Side-chain swaps in a nanobody against a Leptospiraceae anti-sigma factor antagonist

Target sequence: MVIRETSSNQVVVITIEGEVDLYNAKELKDILDDKMRKHQYEIVVNLEKVPFMDSSGIGTLVTAMYKLKKYHGNLKVCSVHGSVAKVFKMTGMESHLEVFDTEEMAVQSLISERNSHSD

Starting nanobody (VHH): QVQLQESGGGLVQAGGSLRLSCAASGRTDSISVVGWFRQAPGKEREFVAAISRLFDSTKYVDSVKGRFTISRDNSKNTVYLEMNSLKPEDTAVYYCGAVLGLFQLNLKPSDVAYWGQGTQVTVSS

Computed backbone of the complex, before any changes:
């Protein structure tokens, strides 16, 4: 599992490449917790290059999303496909996480939410 | 641009059935969720059912569960609403709506990017 970070307009984009499972989900959790410690509360997770993610991986994302909401932030997901989409449906987590077709739409959605709250 | 066309509305007696169609054209690959909404005279447009393109999951308002079934046919870019055991309170104009890029089934009218023109469903007692 390889994780890359970019940021634009105060939104952190975490791009994951490779499989996410019980054995490496802690690495993802630690990265997300580090963003919260650094006061980076607006996160997009890009799953385009993730061929497999189990329920522990998805649970890590859901847990981080709820933590971020306590700081008036959020976590959104994009580019879910293949077996990962099936795991989202099987676990019911597609009703908990906002899933976007593209990274650009997920980023723009966070910017729009920020502007609505800071009006 | 996306265009949506509803069809299949009409007059039916209570207990009867209708099948609504929502045919999509244009940039249909951008559609993430299709929802059915309805609006009775003097009321706000309300959510009826939705289906996700990616997950194939569905959601229904409680008043139609067990009576209505939403489905889709990707080869025709068409979403269907099969309405069974129709009641007079189901009388409304039915609209399909397309959501772009967000795969969420908890829809409000404000989530819809493109609306159809509507099709009248009238259920007589």
């Amino acid at each position: 599992m390889v994780i890359r970070e970019t940021s634009s307009n105060q939104v952190v984009v975490i791009t994951i490449e490779g499989e996410v499972d019980l054995y490496n989900a802690k690495e993802l959790k630690d990265i997300l917790d580090d963003k919260m410690r650094k006061h980076q509360y607006e996160i997009v997770v890009n799953l385009e290059k993730v061929p497999f993610m189990d329920s522990s991986g998805i649970g890590t994302l859901v847990t981080a999303m709820y933590k971020l909401k306590k700081y008036h932030g959020n976590l959104k997901v994009c580019s879910v496909h293949g077996s990962v989409a099936k795991v989202f449906k099987m676990t019911g987590m597609e009703s908990h996480l906002e899933v976007f077709d593209t990274e650009e739409m997920a980023v723009q959605s966070l910017i729009s939410e920020r502007n609505s709250h800071s009006d | 641009q996306v265009q949506l066309q509803e069809s299949g509305g009409g007059l039916v007696q209570a207990g009867g059935s209708l099948r609504l169609s929502c045919a999509a054209s244009g940039r249909t690959d951008s559609i993430s969720v299709v929802g059915w909404f309805r609006q009775a005279p003097g009321k706000e447009r309300e959510f009826v059912a939705a289906i996700s393109r990616l997950f194939d999951s569905t959601k229904y308002v409680d008043s139609v569960k067990g009576r209505f079934t939403i489905s889709r046919d990707n080869s025709k870019n068409t979403v269907y609403l099969e309405m069974n055991s129709l009641k007079p309170e189901d009388t409304a104009v039915y609209y399909c709506g397309a959501v772009l890029g967000l795969f969420q089934l908890n829809l409000k009218p404000s989530d819809v990017a493109y609306w159809g023109q509507g099709t009248q469903v009238t259920v007589s007692s």

The starting design met the anti-sigma factor antagonist through CDR2 and CDR3. In CDR2, L54 rested on target V80 and A85, while F55 lay against target A85, F88, E94 and V99 and made a backbone hydrogen bond to K89. Binder S57 hydrogen-bonded to target E94, and binder R53 formed a salt bridge with target D101. CDR3 residues G101, L102 and F103 ran along the target loop from E98 to D101. Numbering is sequential along each chain rather than by an antibody scheme, and swaps always refer to the binder. All structures and outcomes were computed, and none was measured experimentally.

Trial 1. Introduced into CDR3, F103→R was a large setback for predicted binding. The phenylalanine had lain against target V99, F100 and D101, its backbone hydrogen-bonded to V99, whereas the variant could not be placed reliably. A flexible, charged side chain probably could not replace the ring on this partly nonpolar surface.

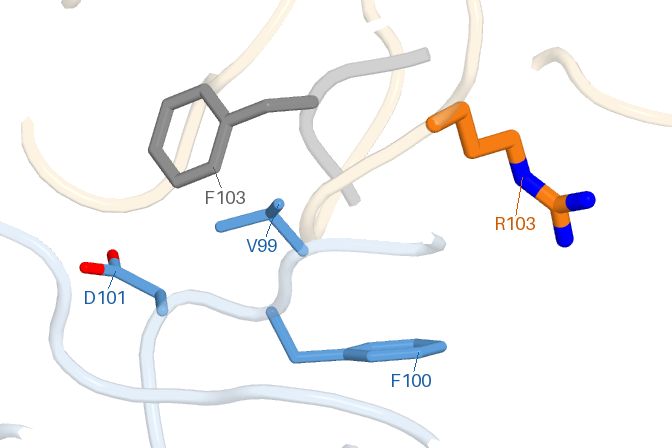
F103→R overlaid on the earlier pose beside target V99, F100 and D101, with the old side chain gray, the new one orange and target residues blue. In every panel, a dashed line is a polar contact in that particular model; the discussion ignores those that don't recur across predictions.

Trial 2. The effect of D56→N, S57→T and L102→H was unfavorable for predicted binding. Previously, D56 had grazed target K89, S57 had bonded to E94, and L102 had covered E98 and F100. No dependable pose emerged, and the loss could not be assigned to one swap.

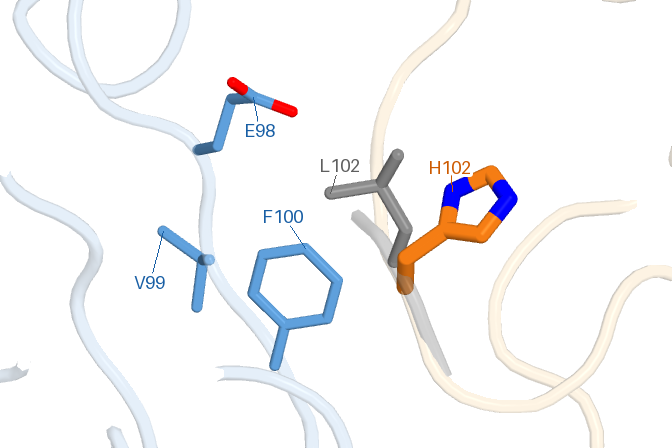
L102→H with target E98, V99 and F100.

Trial 3. Applied together, D29→N, L54→P and S57→D yielded a much looser predicted binder, with no clear placement. D29, in CDR1, had only brushed target D101. Proline may have distorted CDR2 where leucine met target V80 and A85, and aspartate may have been repelled by target E94.

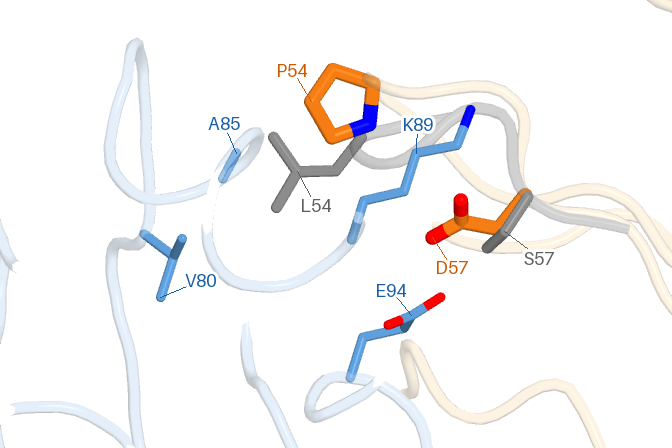
L54→P and S57→D overlaid on the earlier pose, with target V80, A85, K89 and E94.

Trial 4. In the F55→I variant, the modelled interaction was greatly weakened, and the pose became uncertain. Isoleucine is also hydrophobic, so the result suggested that spanning target A85, F88, E94 and V99 depended on the reach and flat shape of the ring.

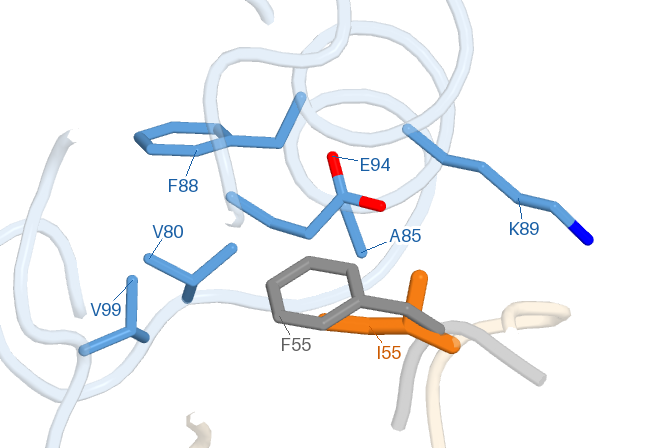
F55→I overlaid on the earlier pose, with target V80, A85, F88, K89, E94 and V99.

Trial 5. Introduced alone, L102→R was an improvement for predicted binding. Leucine had offered only packing against target E98 and F100. Arginine kept the F100 contact and formed a salt bridge with E98, a likely source of the gain. Binder S57 also settled against target E94, and binder Q104 against E98. This variant became the best design so far.

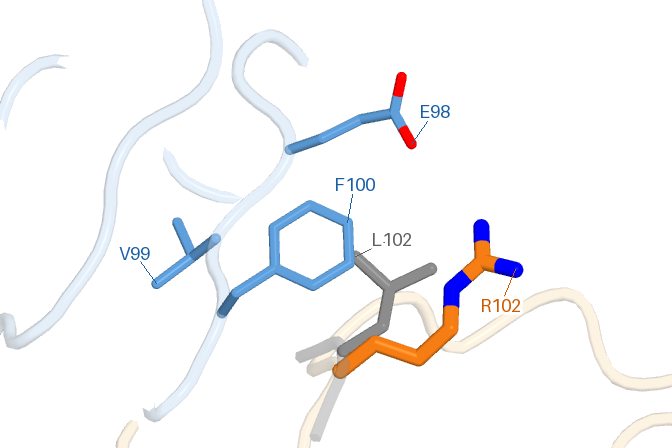
L102→R with target E98, V99 and F100.

Trial 6. The effect of F55→I, L100→R, F103→Y and Q104→L was strongly unfavorable for predicted binding, leaving no trustworthy pose. Binder L100 had lightly touched target M105, and Q104 had leaned on E98. Because F55→I had been damaging alone, the result said little about the other swaps.

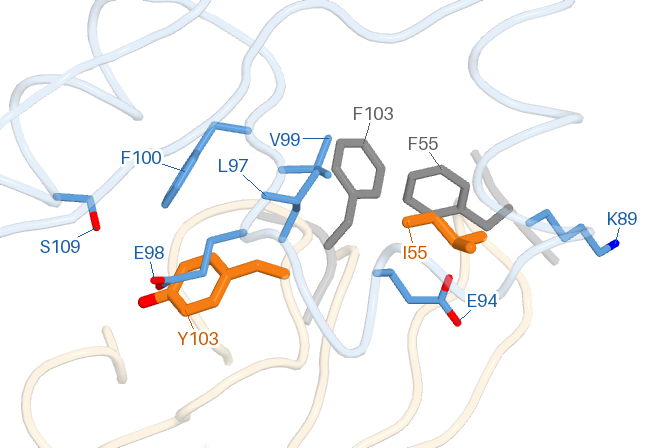
F103→Y and F55→I with target K89, E94, L97, E98, V99, F100 and S109.

Trial 7. Applied alone, S57→Y yielded a much looser predicted binder that could not be positioned with confidence. Serine had sat against target E94 and hydrogen-bonded to it. Tyrosine also carries a hydroxyl, but at the far end of a ring that was probably too bulky here.

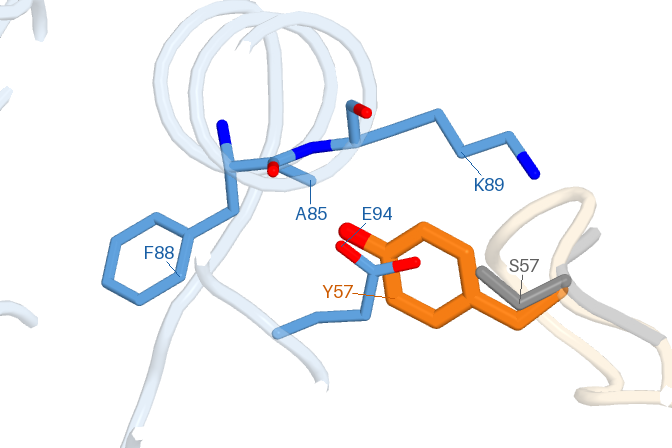
S57→Y overlaid on the earlier pose, with target A85, F88, K89 and E94.

Trial 8. In the variant with R53→L, F103→Y and Q104→N, the modelled interaction was strengthened. Tyrosine preserved the phenylalanine's packing and its backbone bond to target V99, and added a hydrogen bond to target D101. L53 gave up the salt bridge to that aspartate, and N104 only skimmed target E98. Elsewhere, binder F55 reached target V80, and binder D56 packed against target K89 in a salt bridge. The tyrosine's new bond plausibly helped, although no swap was isolated. All three were carried forward with R102.

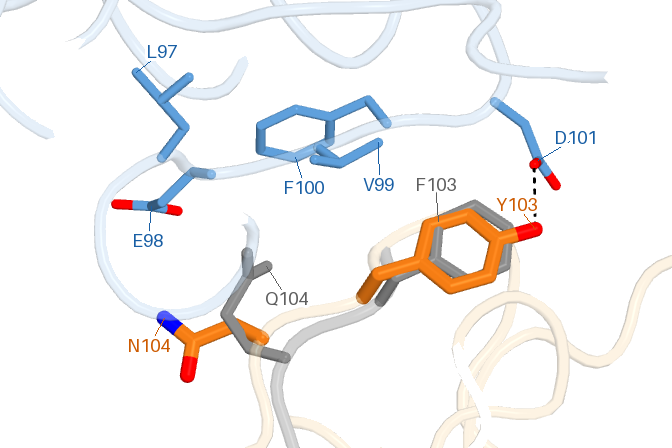
F103→Y and Q104→N with target L97, E98, V99, F100 and D101.

Trial 9. Introduced together, F55→S, S57→N and G101→L were a large setback for predicted binding, and no reliable complex formed in the model. Serine removed the ring covering the target's V80, A85 and F88 patch, and asparagine enlarged the residue beside E94. Leucine may also have crowded the backbone hydrogen bond between binder G101 and target D101.

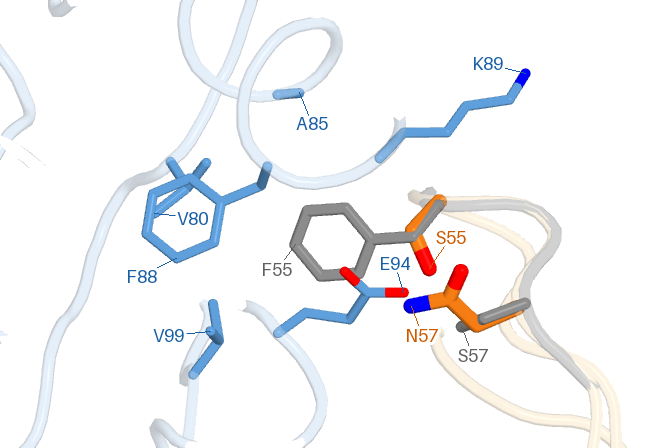
F55→S and S57→N overlaid on the earlier pose, with target V80, A85, F88, K89, E94 and V99.

Trial 10. The effect of F55→I, D56→N, S57→G and Y103→W was strongly unfavorable for predicted binding, and placement was unresolved. Besides repeating the damaging isoleucine, this set removed the charge paired with target K89, the hydroxyl bonded to E94 and the tyrosine bonded to D101. Their separate costs remained unknown.

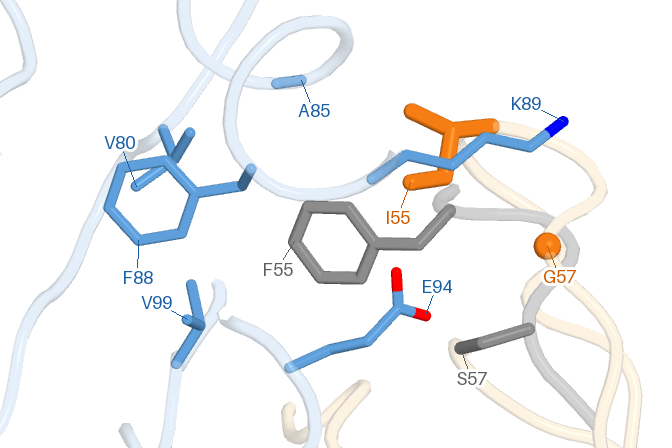
F55→I and S57→G with target V80, A85, F88, K89, E94 and V99.

Trial 11. Applied together, S57→D, L100→N, G101→D and N104→R yielded a far looser predicted binder without a settled pose. L100 and N104 had made only marginal contacts. The new aspartates, however, replaced residues bonded to target E94 and D101, making charge repulsion a reasonable explanation.

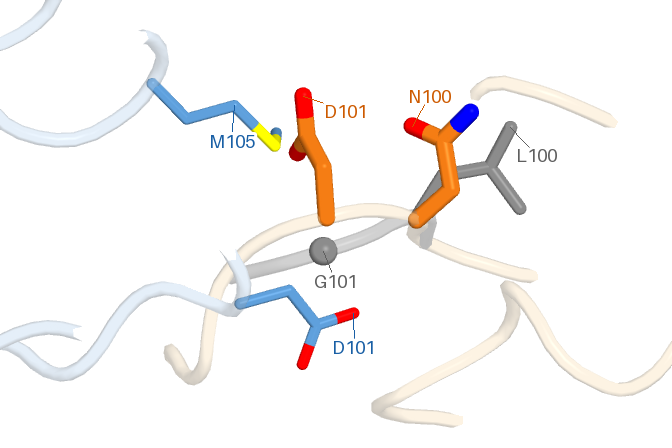
G101→D and L100→N overlaid on the earlier pose, with target D101 and M105.

Trial 12. In the variant with S57→E, G101→Y and Y103→H, the modelled interaction was greatly weakened, and no convincing pose remained. Glutamate may have been repelled by target E94, tyrosine may have obstructed the backbone approach to target D101, and histidine offered a smaller, more polar ring to target V99 and F100.

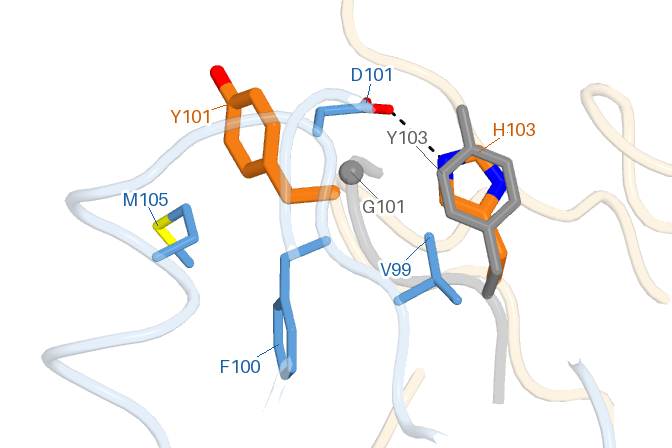
Y103→H and G101→Y with target V99, F100, D101 and M105.

Trial 13. Introduced together, D29→S, L100→I, L105→I and V112→Y were an improvement for predicted binding. Binder positions 29, 105 and 112 had no stable target contact before or after, and I100 grazed target M105 as leucine had. Nearby, binder N104 gained a hydrogen bond to target E98, and R102 packed against E98 while approaching the like-charged target K76. Binder D56 lost its packing on target K89. The swapped residues' own contacts did not explain the gain, which may have come from altered CDR3 shape. All four swaps were retained.

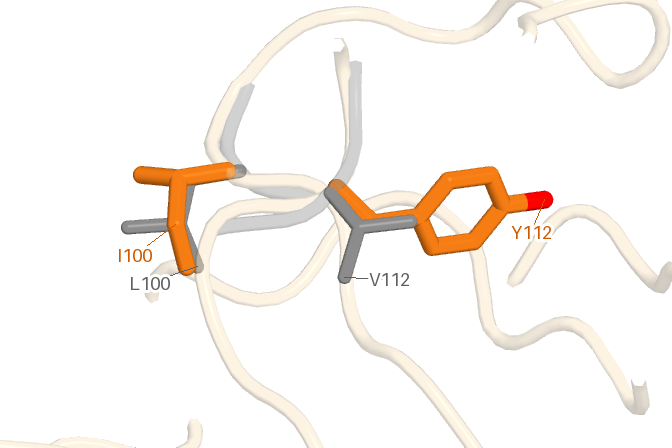
L100→I and V112→Y, with no target residue close enough to be drawn.

Trial 14. The effect of I100→L, G101→D and Y103→P was strongly unfavorable for predicted binding, with no credible pose. Leucine at 100 had been tolerated earlier, so suspicion fell on the other swaps. Aspartate brought a like charge toward target D101, while proline removed both the aromatic ring and the backbone NH available for pairing with target V99.

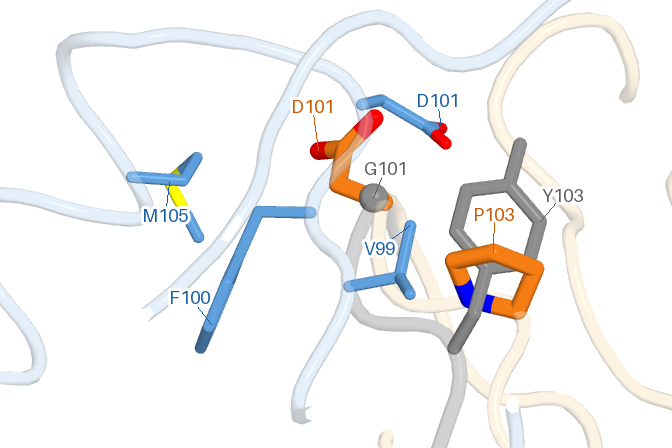
G101→D and Y103→P with target V99, F100, D101 and M105.

Trial 15. Applied together, F55→H, R102→L and Y103→R yielded a much looser predicted binder of uncertain placement. Histidine put a more polar ring at the target's F88 patch, leucine could not keep the salt bridge to target E98, and arginine at 103 had already fared poorly alone. Each may have contributed.

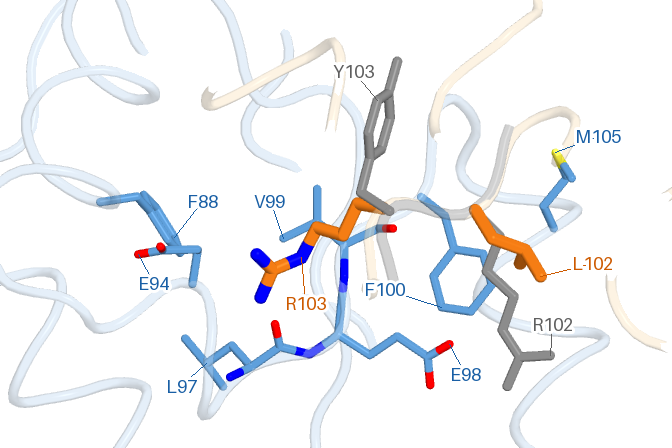
Y103→R and R102→L overlaid on the earlier pose, with target F88, E94, L97, E98, V99, F100 and M105.

The best design overall came from trial 13 and carried D29→S, R53→L, L100→I, L102→R, F103→Y, Q104→N, L105→I and V112→Y. It had a confidently modelled interface and was predicted to bind far better than the starting design.

Final sequence: QVQLQESGGGLVQAGGSLRLSCAASGRTSSISVVGWFRQAPGKEREFVAAISLLFDSTKYVDSVKGRFTISRDNSKNTVYLEMNSLKPEDTAVYYCGAVIGRYNINLKPSDYAYWGQGTQVTVSS

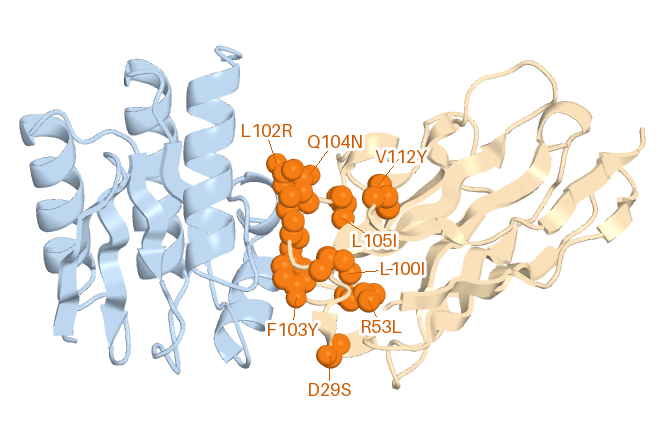
The final complex, with the target pale blue, the binder pale orange and side chains that differ from the start as orange spheres.

Against this target, the predictions favored two contact regions. In CDR2, they favored phenylalanine at 55 across target V80, A85, F88, E94 and V99, with leucine at 54 and a small serine at 57 against target E94. In CDR3, they favored arginine at 102 to pair with target E98, and tyrosine at 103 to cover the V99 to D101 loop and hydrogen-bond to D101. The best design also used glycine at 101 for backbone pairing with target D101 and asparagine at 104 to bond with E98.

Single swaps argued against isoleucine at 55, tyrosine at 57 and arginine at 103. Combined swaps suggested, less firmly, avoiding acids at 57 and 101, bulk at 101, and proline at 54 or 103. Overall, the predictions favored keeping both aromatic rings and meeting the target's acidic residues with well-placed positive charge or hydrogen-bond donors.